The target is thioredoxin, a small protein that reduces disulfide bonds in other proteins. The site addressed here is a patch of loops and neighbouring helices, and the binder is a helical miniprotein of 70 residues.

Target sequence: MSDLVIEANSDNFGKIIEQGISLVDFWAPWCGPCKMQVPILEELAAETRDEARILKVNVDEAEDVAMKYGIQAIPTLILFKDGREVRRFVGVQSGESLANAITAQS

Starting binder: MRRRLLAEIKALIEFLRRNPGISSFMLRMLEIKYEFFKNAEDSPEVDRKAEETFGFLEDFKEYIREKLAQ

Predicted starting complex, target first:
Amino acid sequence: MSDLVIEANSDNFGKIIEQGISLVDFWAPWCGPCKMQVPILEELAAETRDEARILKVNVDEAEDVAMKYGIQAIPTLILFKDGREVRRFVGVQSGESLANAITAQS
Amino acid sequence: MRRRLLAEIKALIEFLRRNPGISSFMLRMLEIKYEFFKNAEDSPEVDRKAEETFGFLEDFKEYIREKLAQ
Repeated sequence: MSDLVIEANSDNFGKIIEQGISLVDFWAPWCGPCKMQVPILEELAAETRDEARILKVNVDEAEDVAMKYGIQAIPTLILFKDGREVRRFVGVQSGESLANAITAQS
Repeated sequence: MRRRLLAEIKALIEFLRRNPGISSFMLRMLEIKYEFFKNAEDSPEVDRKAEETFGFLEDFKEYIREKLAQ
């Protein structure tokens, strides 16, 4: 597995998204479509390494984070700029769509 | 189709309440989905969501079977 996608949890989530651009994938191991998102995010992370951080949050391990952002479906991706949610995507997303959204916040 | 979906959701809710360590997030999500499908009017959008939910339930059941396998 790639180390470029950062595993975030209740302890480190806030610090990571506090500054800069962060794209967060809310997922669970029982979620089939979430597995389709994985290779897309790994490629995106390599492509955008100097521009944004790509995170994943396991909703079963960080339920408080998932509740805070009202996650009701997975995968759900949230784009943060300086700690603020600026865009939300529900369902599997293409790398192009996510890269464009990241660039728009740069 | 909706009646069967509601029965399957309810069965999984009862299972997860008896086994609370498996996934609290899944339980909460199923409770929300149950109320949605119970109250929703028929429409193509609701039908699409029902099909997605059936797939979602099958993925979860398979995950549980795999997790319990040695």

On the target, the site takes in the segment from P29 to P33, a partly acidic stretch from V59 to M67, and the loop from I71 to I74. All structures and changes in binding described here are computed, and none is measured. Each candidate is compared with the working design, the best one up to that point.

What happens with F60→M, in the binder's third helix?

Prediction: Computed affinity increases greatly, and this candidate becomes the working design. Both side chains rest against target W30. Elsewhere, binder F56 now reaches target C31 and P33, while binder F25 loses target A66. Flexible methionine may fit beside the tryptophan more easily than a rigid ring does, letting its neighbours settle.

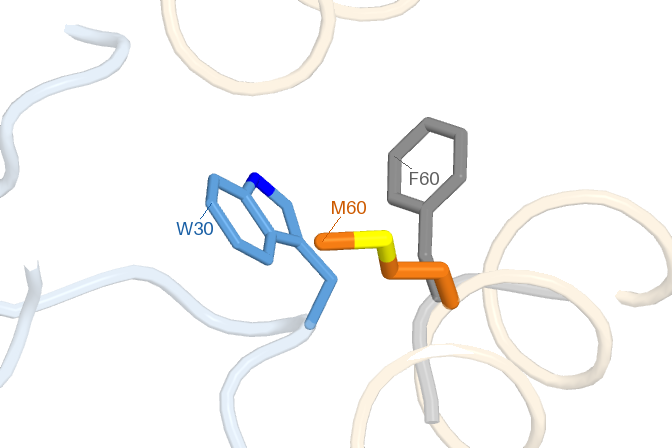
F60→M beside target W30, with the old side chain in gray, the new one in orange and the target in blue. Dashes in these pictures mark polar contacts in a single prediction; the description keeps to bonds found in a majority of the models.

What does S24→A do in the binder's second helix?

Prediction: Expected binding is essentially unchanged, and serine stays. Either residue only grazes target E63, which suggests that the hydroxyl adds little here.

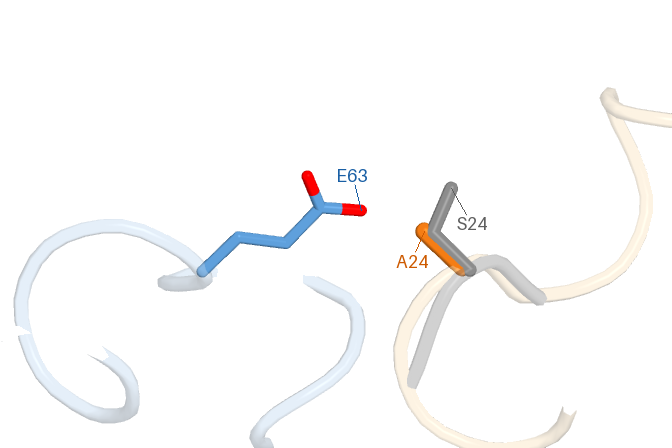
S24→A near target E63.

How does S23→Y fare, in the binder loop leading into that helix?

Prediction: The swap is expected to hurt and is not kept. Serine hydrogen-bonds to target D60, whereas tyrosine finds no lasting contact. A new hydrogen bond from binder S24 to target E63 apparently fails to compensate. Tyrosine has a hydroxyl too, but probably holds it too far from the backbone to serve the same purpose.

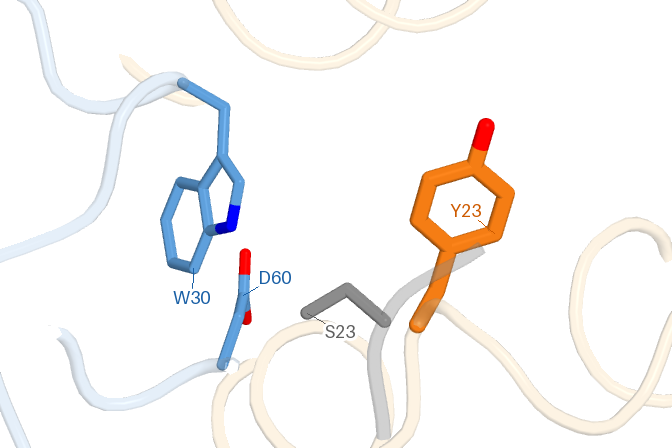
S23→Y with target W30 and D60.

What if S23→M in the loop is combined with F56→V in the third helix?

Prediction: The calculation strongly disfavors the pair, and both swaps are dropped. In the working design, binder S23 bonds to target D60, and binder F56 lies against target W30, C31 and P33. The candidate cannot be placed reliably on the target. Losing the hydroxyl or the ring could each matter, and their effects cannot be separated.

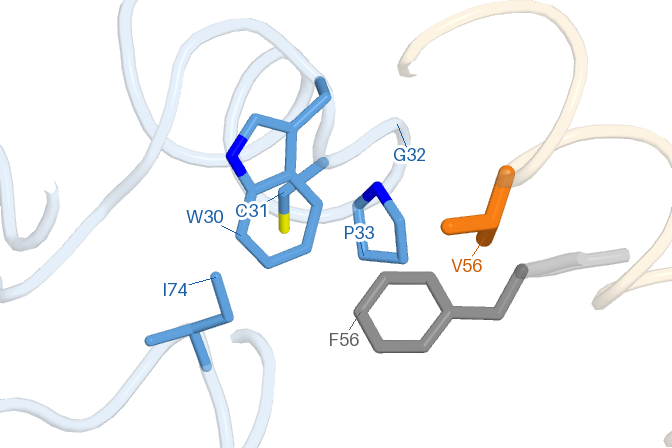
F56→V with target W30, C31, G32, P33 and I74.

What follows from Y63→E, further along the binder's third helix?

Prediction: Modelled affinity is much lower, so tyrosine remains. Glutamate still touches target P29 and W30, and binder D59 gains contact with W30, so the contacts alone do not explain the drop. A likely reason is that a charged carboxylate is a poor substitute for an aromatic face against proline and tryptophan rings.

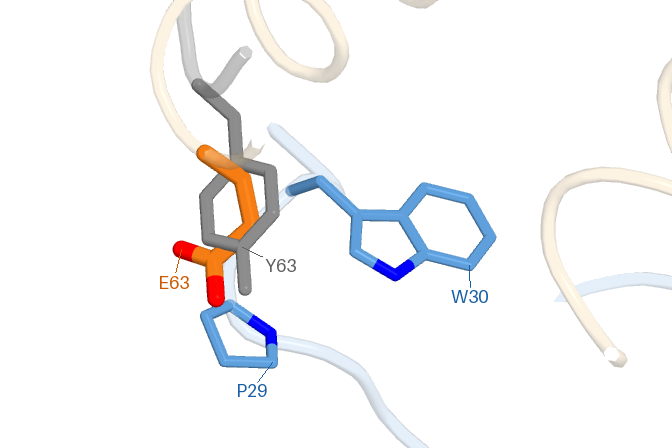
Y63→E beside target P29 and W30.

How does the design respond to M29→G in its second helix?

Prediction: Computed affinity decreases sharply, and the swap is set aside. Methionine leans on target W30, while glycine makes no stable contact, and binder I32 also loses target Q72. Removing the side chain probably leaves a gap, and glycine may loosen the helix as well.

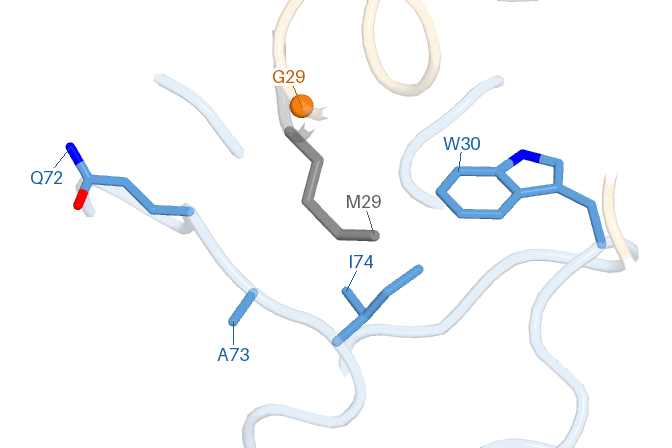
M29→G with target W30, Q72, A73 and I74.

What about the charge reversal D59→K, in the binder's third helix?

Prediction: It is expected to hurt badly, and aspartate is retained. Binder D59 accepts a hydrogen bond from the backbone of target G32, but with lysine no dependable bound arrangement emerges. Exposed backbone NH groups at the start of a helix generally suit a carboxylate, and lysine's inability to accept such a bond may account for the loss.

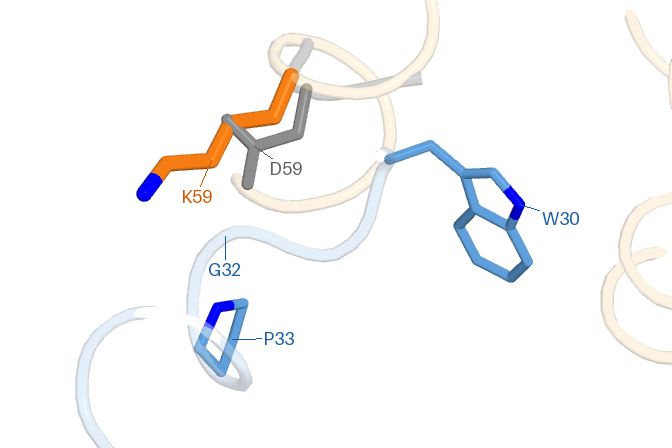
D59→K laid onto the earlier design's pose, with target W30, G32 and P33.

What is the effect of F25→M, in the binder's second helix?

Prediction: Modelled affinity is higher, and the swap joins the working design. Phenylalanine contacts target W30, V59, I71, Q72 and I74, whereas methionine sits against V59 and E63. Binder M29 picks up target Q72 and I74, and binder F56 loses target P33. The slimmer side chain may give M29 room to reach the target loop, so a residue that touches less can still benefit the whole interface.

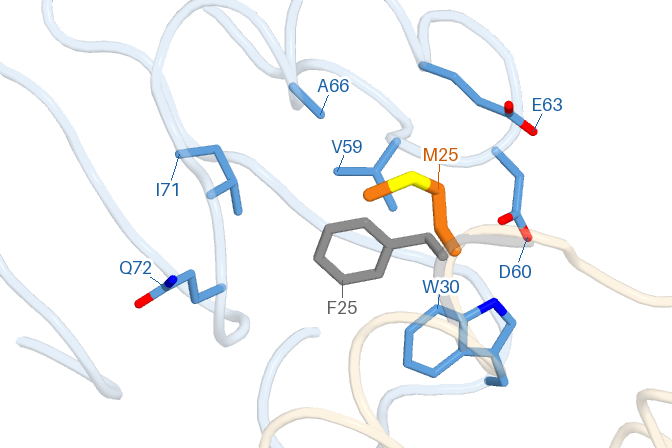
F25→M among target residues including W30, V59, E63, I71 and Q72.

Where does M60→I, in the third helix, leave the binder?

Prediction: Expected affinity stays about level, and methionine is kept. Isoleucine also meets target W30, although binder F56 loses target C31. Either aliphatic side chain seems adequate here.

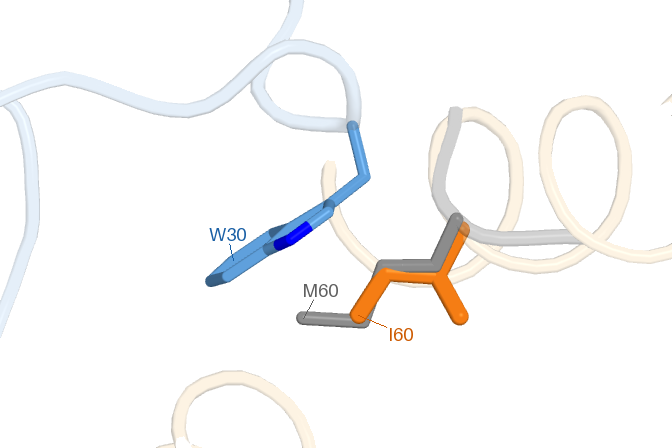
M60→I beside target W30.

What comes of R28→Y in the binder's second helix together with F56→D in its third?

Prediction: The pair is favored by the calculation, and both swaps are carried forward. Tyrosine lies against target M67, as arginine does, and binder M25 now reaches M67 too. Aspartate gives up phenylalanine's contacts with target W30 and C31 and only brushes P33. An aromatic ring may suit M67 better, or a smaller residue at 56 may ease crowding, but neither swap can be credited alone.

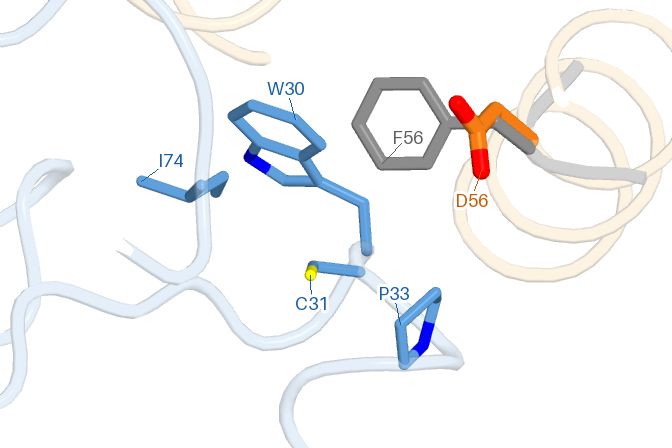
F56→D with target W30, C31, P33 and I74.

How does M26→W, in the binder's second helix, turn out?

Prediction: There is a large decrease in computed affinity, and the working design stands. Tryptophan keeps methionine's contact with target W30, and binder D56 settles against target P33. However, binder M29 loses W30, and binder D59 loses its hydrogen bond to target G32. The bulky ring plausibly displaces these neighbouring interactions.

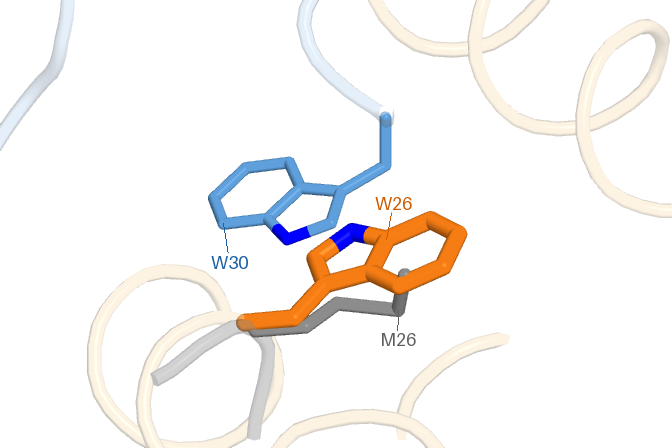
M26→W beside target W30.

What if M29→G in the second helix comes with M60→Q in the third?

Prediction: Modelled affinity is far lower, and neither swap is adopted. By now binder M29 spans target W30 and the loop from I71 to I74, while binder M60 adjoins W30. The candidate's position on the target is too uncertain to read contacts from. Glycine alone is strongly disfavored in an earlier design and could suffice here, leaving glutamine's share unknown.

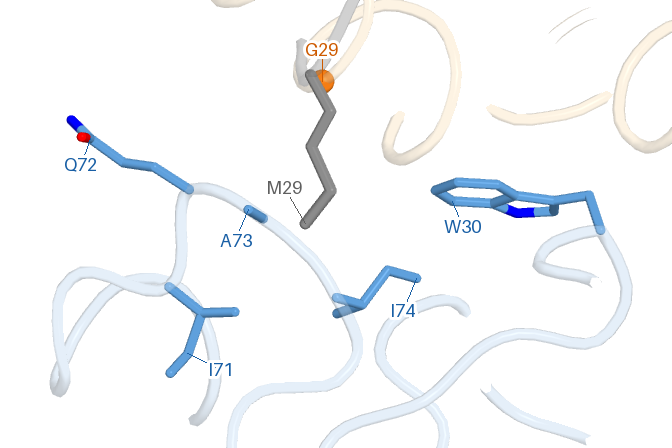
M29→G laid onto the earlier design's pose, with target W30 and I71 to I74.

What does D56→Y do in the binder's third helix?

Prediction: The calculation disfavors it, so aspartate stays. Aspartate barely reaches target P33, while tyrosine lies against W30 and C31, much as phenylalanine does in earlier designs. The added contact does not explain the decline. It may be that a large ring here interferes with how other binder residues fit around W30.

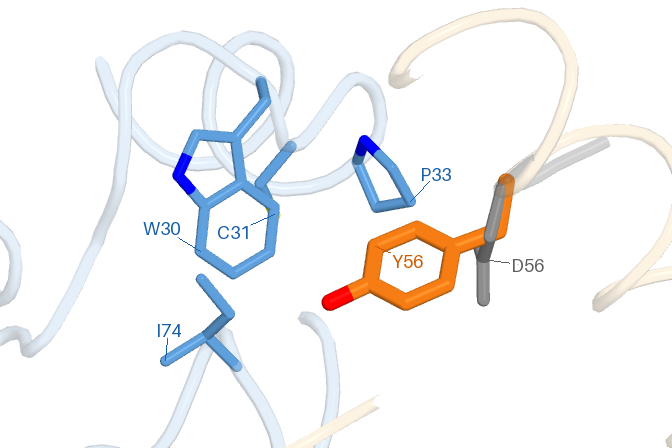
D56→Y with target W30, C31, P33 and I74.

How does S23→R fare in the binder's loop?

Prediction: Expected affinity decreases, and serine is retained. In the working design it hydrogen-bonds to both W30 and D60 of the target, whereas arginine only skims D60. A short, well-placed hydroxyl appears to be worth more than a positive charge near this acid.

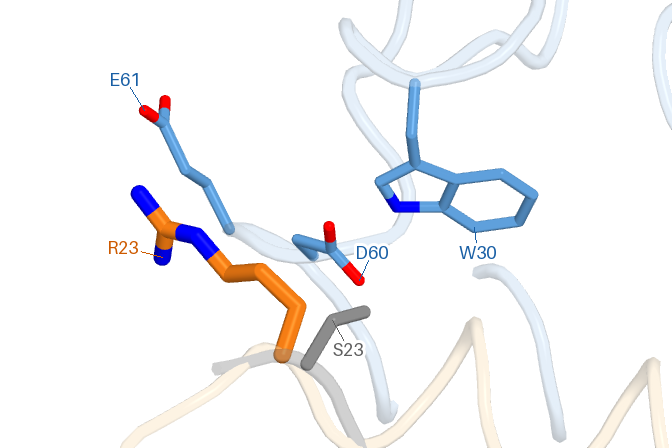
S23→R with target W30, D60 and E61.

And S24→Y, next door in the second helix?

Prediction: This swap is expected to hurt severely and is left out. Serine has only a glancing contact with target E63, and the tyrosine candidate has no trustworthy docked structure. Since alanine is tolerated earlier, lack of room is a likelier cause than loss of the serine hydroxyl.

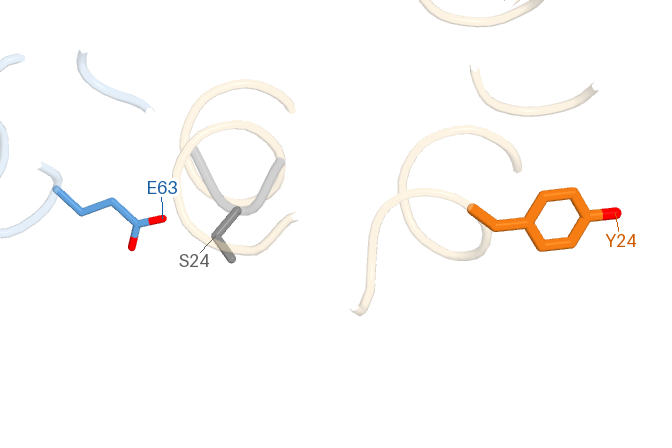
S24→Y laid onto the earlier design's pose, near target E63.

What results from M26→N, in the binder's second helix?

Prediction: Computed affinity is much lower, and methionine remains. Asparagine keeps the contact with target W30 and even adds a hydrogen bond to it. That bond may not repay the cost of taking a polar amide out of water. Together with the tryptophan result, this suggests a need for a nonpolar side chain of moderate size.

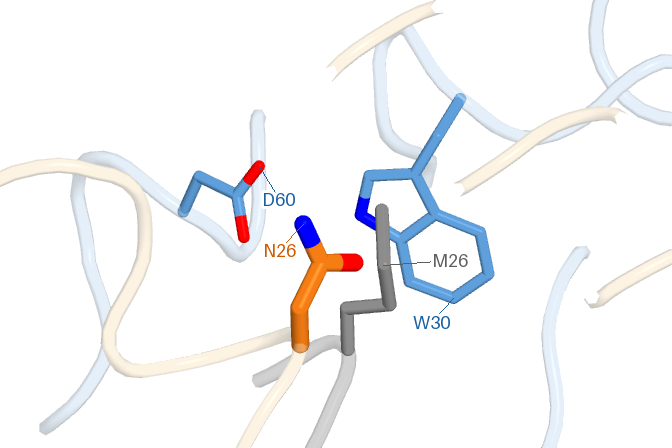
M26→N with target W30 and D60.

What does M60→I do in the third helix now that the binder carries Y28 and D56?

Prediction: Again there is no appreciable change in modelled affinity, and the working design keeps methionine. Both residues touch target W30. Binder M29 loses its own contact with W30, at little apparent cost.

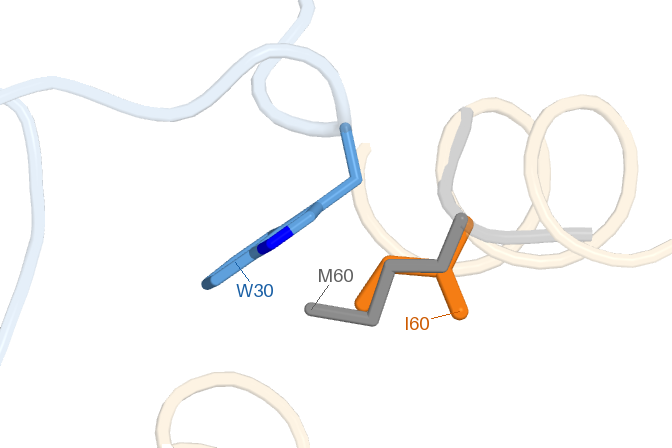
M60→I next to target W30.

The best design overall carries F25→M, R28→Y, F56→D and F60→M. Its predicted affinity is far higher than that of the starting binder, and its interface is modelled with confidence.

Final binder: MRRRLLAEIKALIEFLRRNPGISSMMLYMLEIKYEFFKNAEDSPEVDRKAEETFGDLEDMKEYIREKLAQ

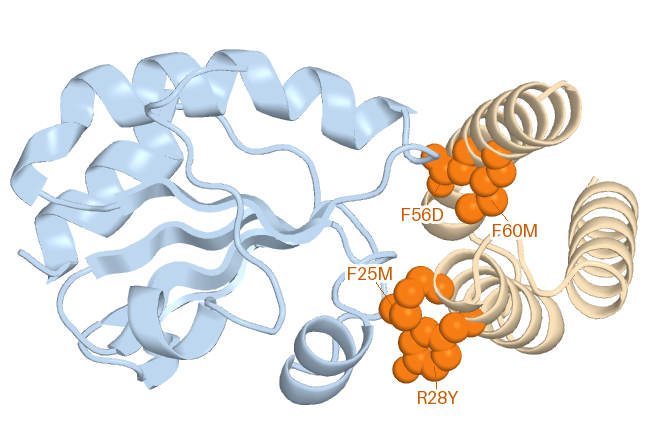
The whole final complex, with the target in pale blue, the binder in pale orange and the side chains that differ from the start as orange spheres.

What, then, does this target want from a binder?

The predictions favor surrounding target W30 with nonpolar side chains of moderate size: methionine at binder positions 26 and 29, and methionine or isoleucine at 60. Binder M29 also extends along the target loop from I71 to I74, where binder I32 meets Q72, and the aromatic ring of binder Y63 covers target P29 and W30. Toward target V59, E63 and M67, methionine is preferred to phenylalanine at binder position 25. Binder Y28, against M67, is favored in combination with D56.

The favored polar anchors are short: binder S23 bonding to target W30 and D60, and binder D59 bonding to the backbone of target G32. Binder position 24 does best small. The predictions argue against long or bulky residues at 23, tyrosine at 24 or 56, tryptophan or asparagine at 26, glycine at 29, lysine at 59 and glutamate at 63.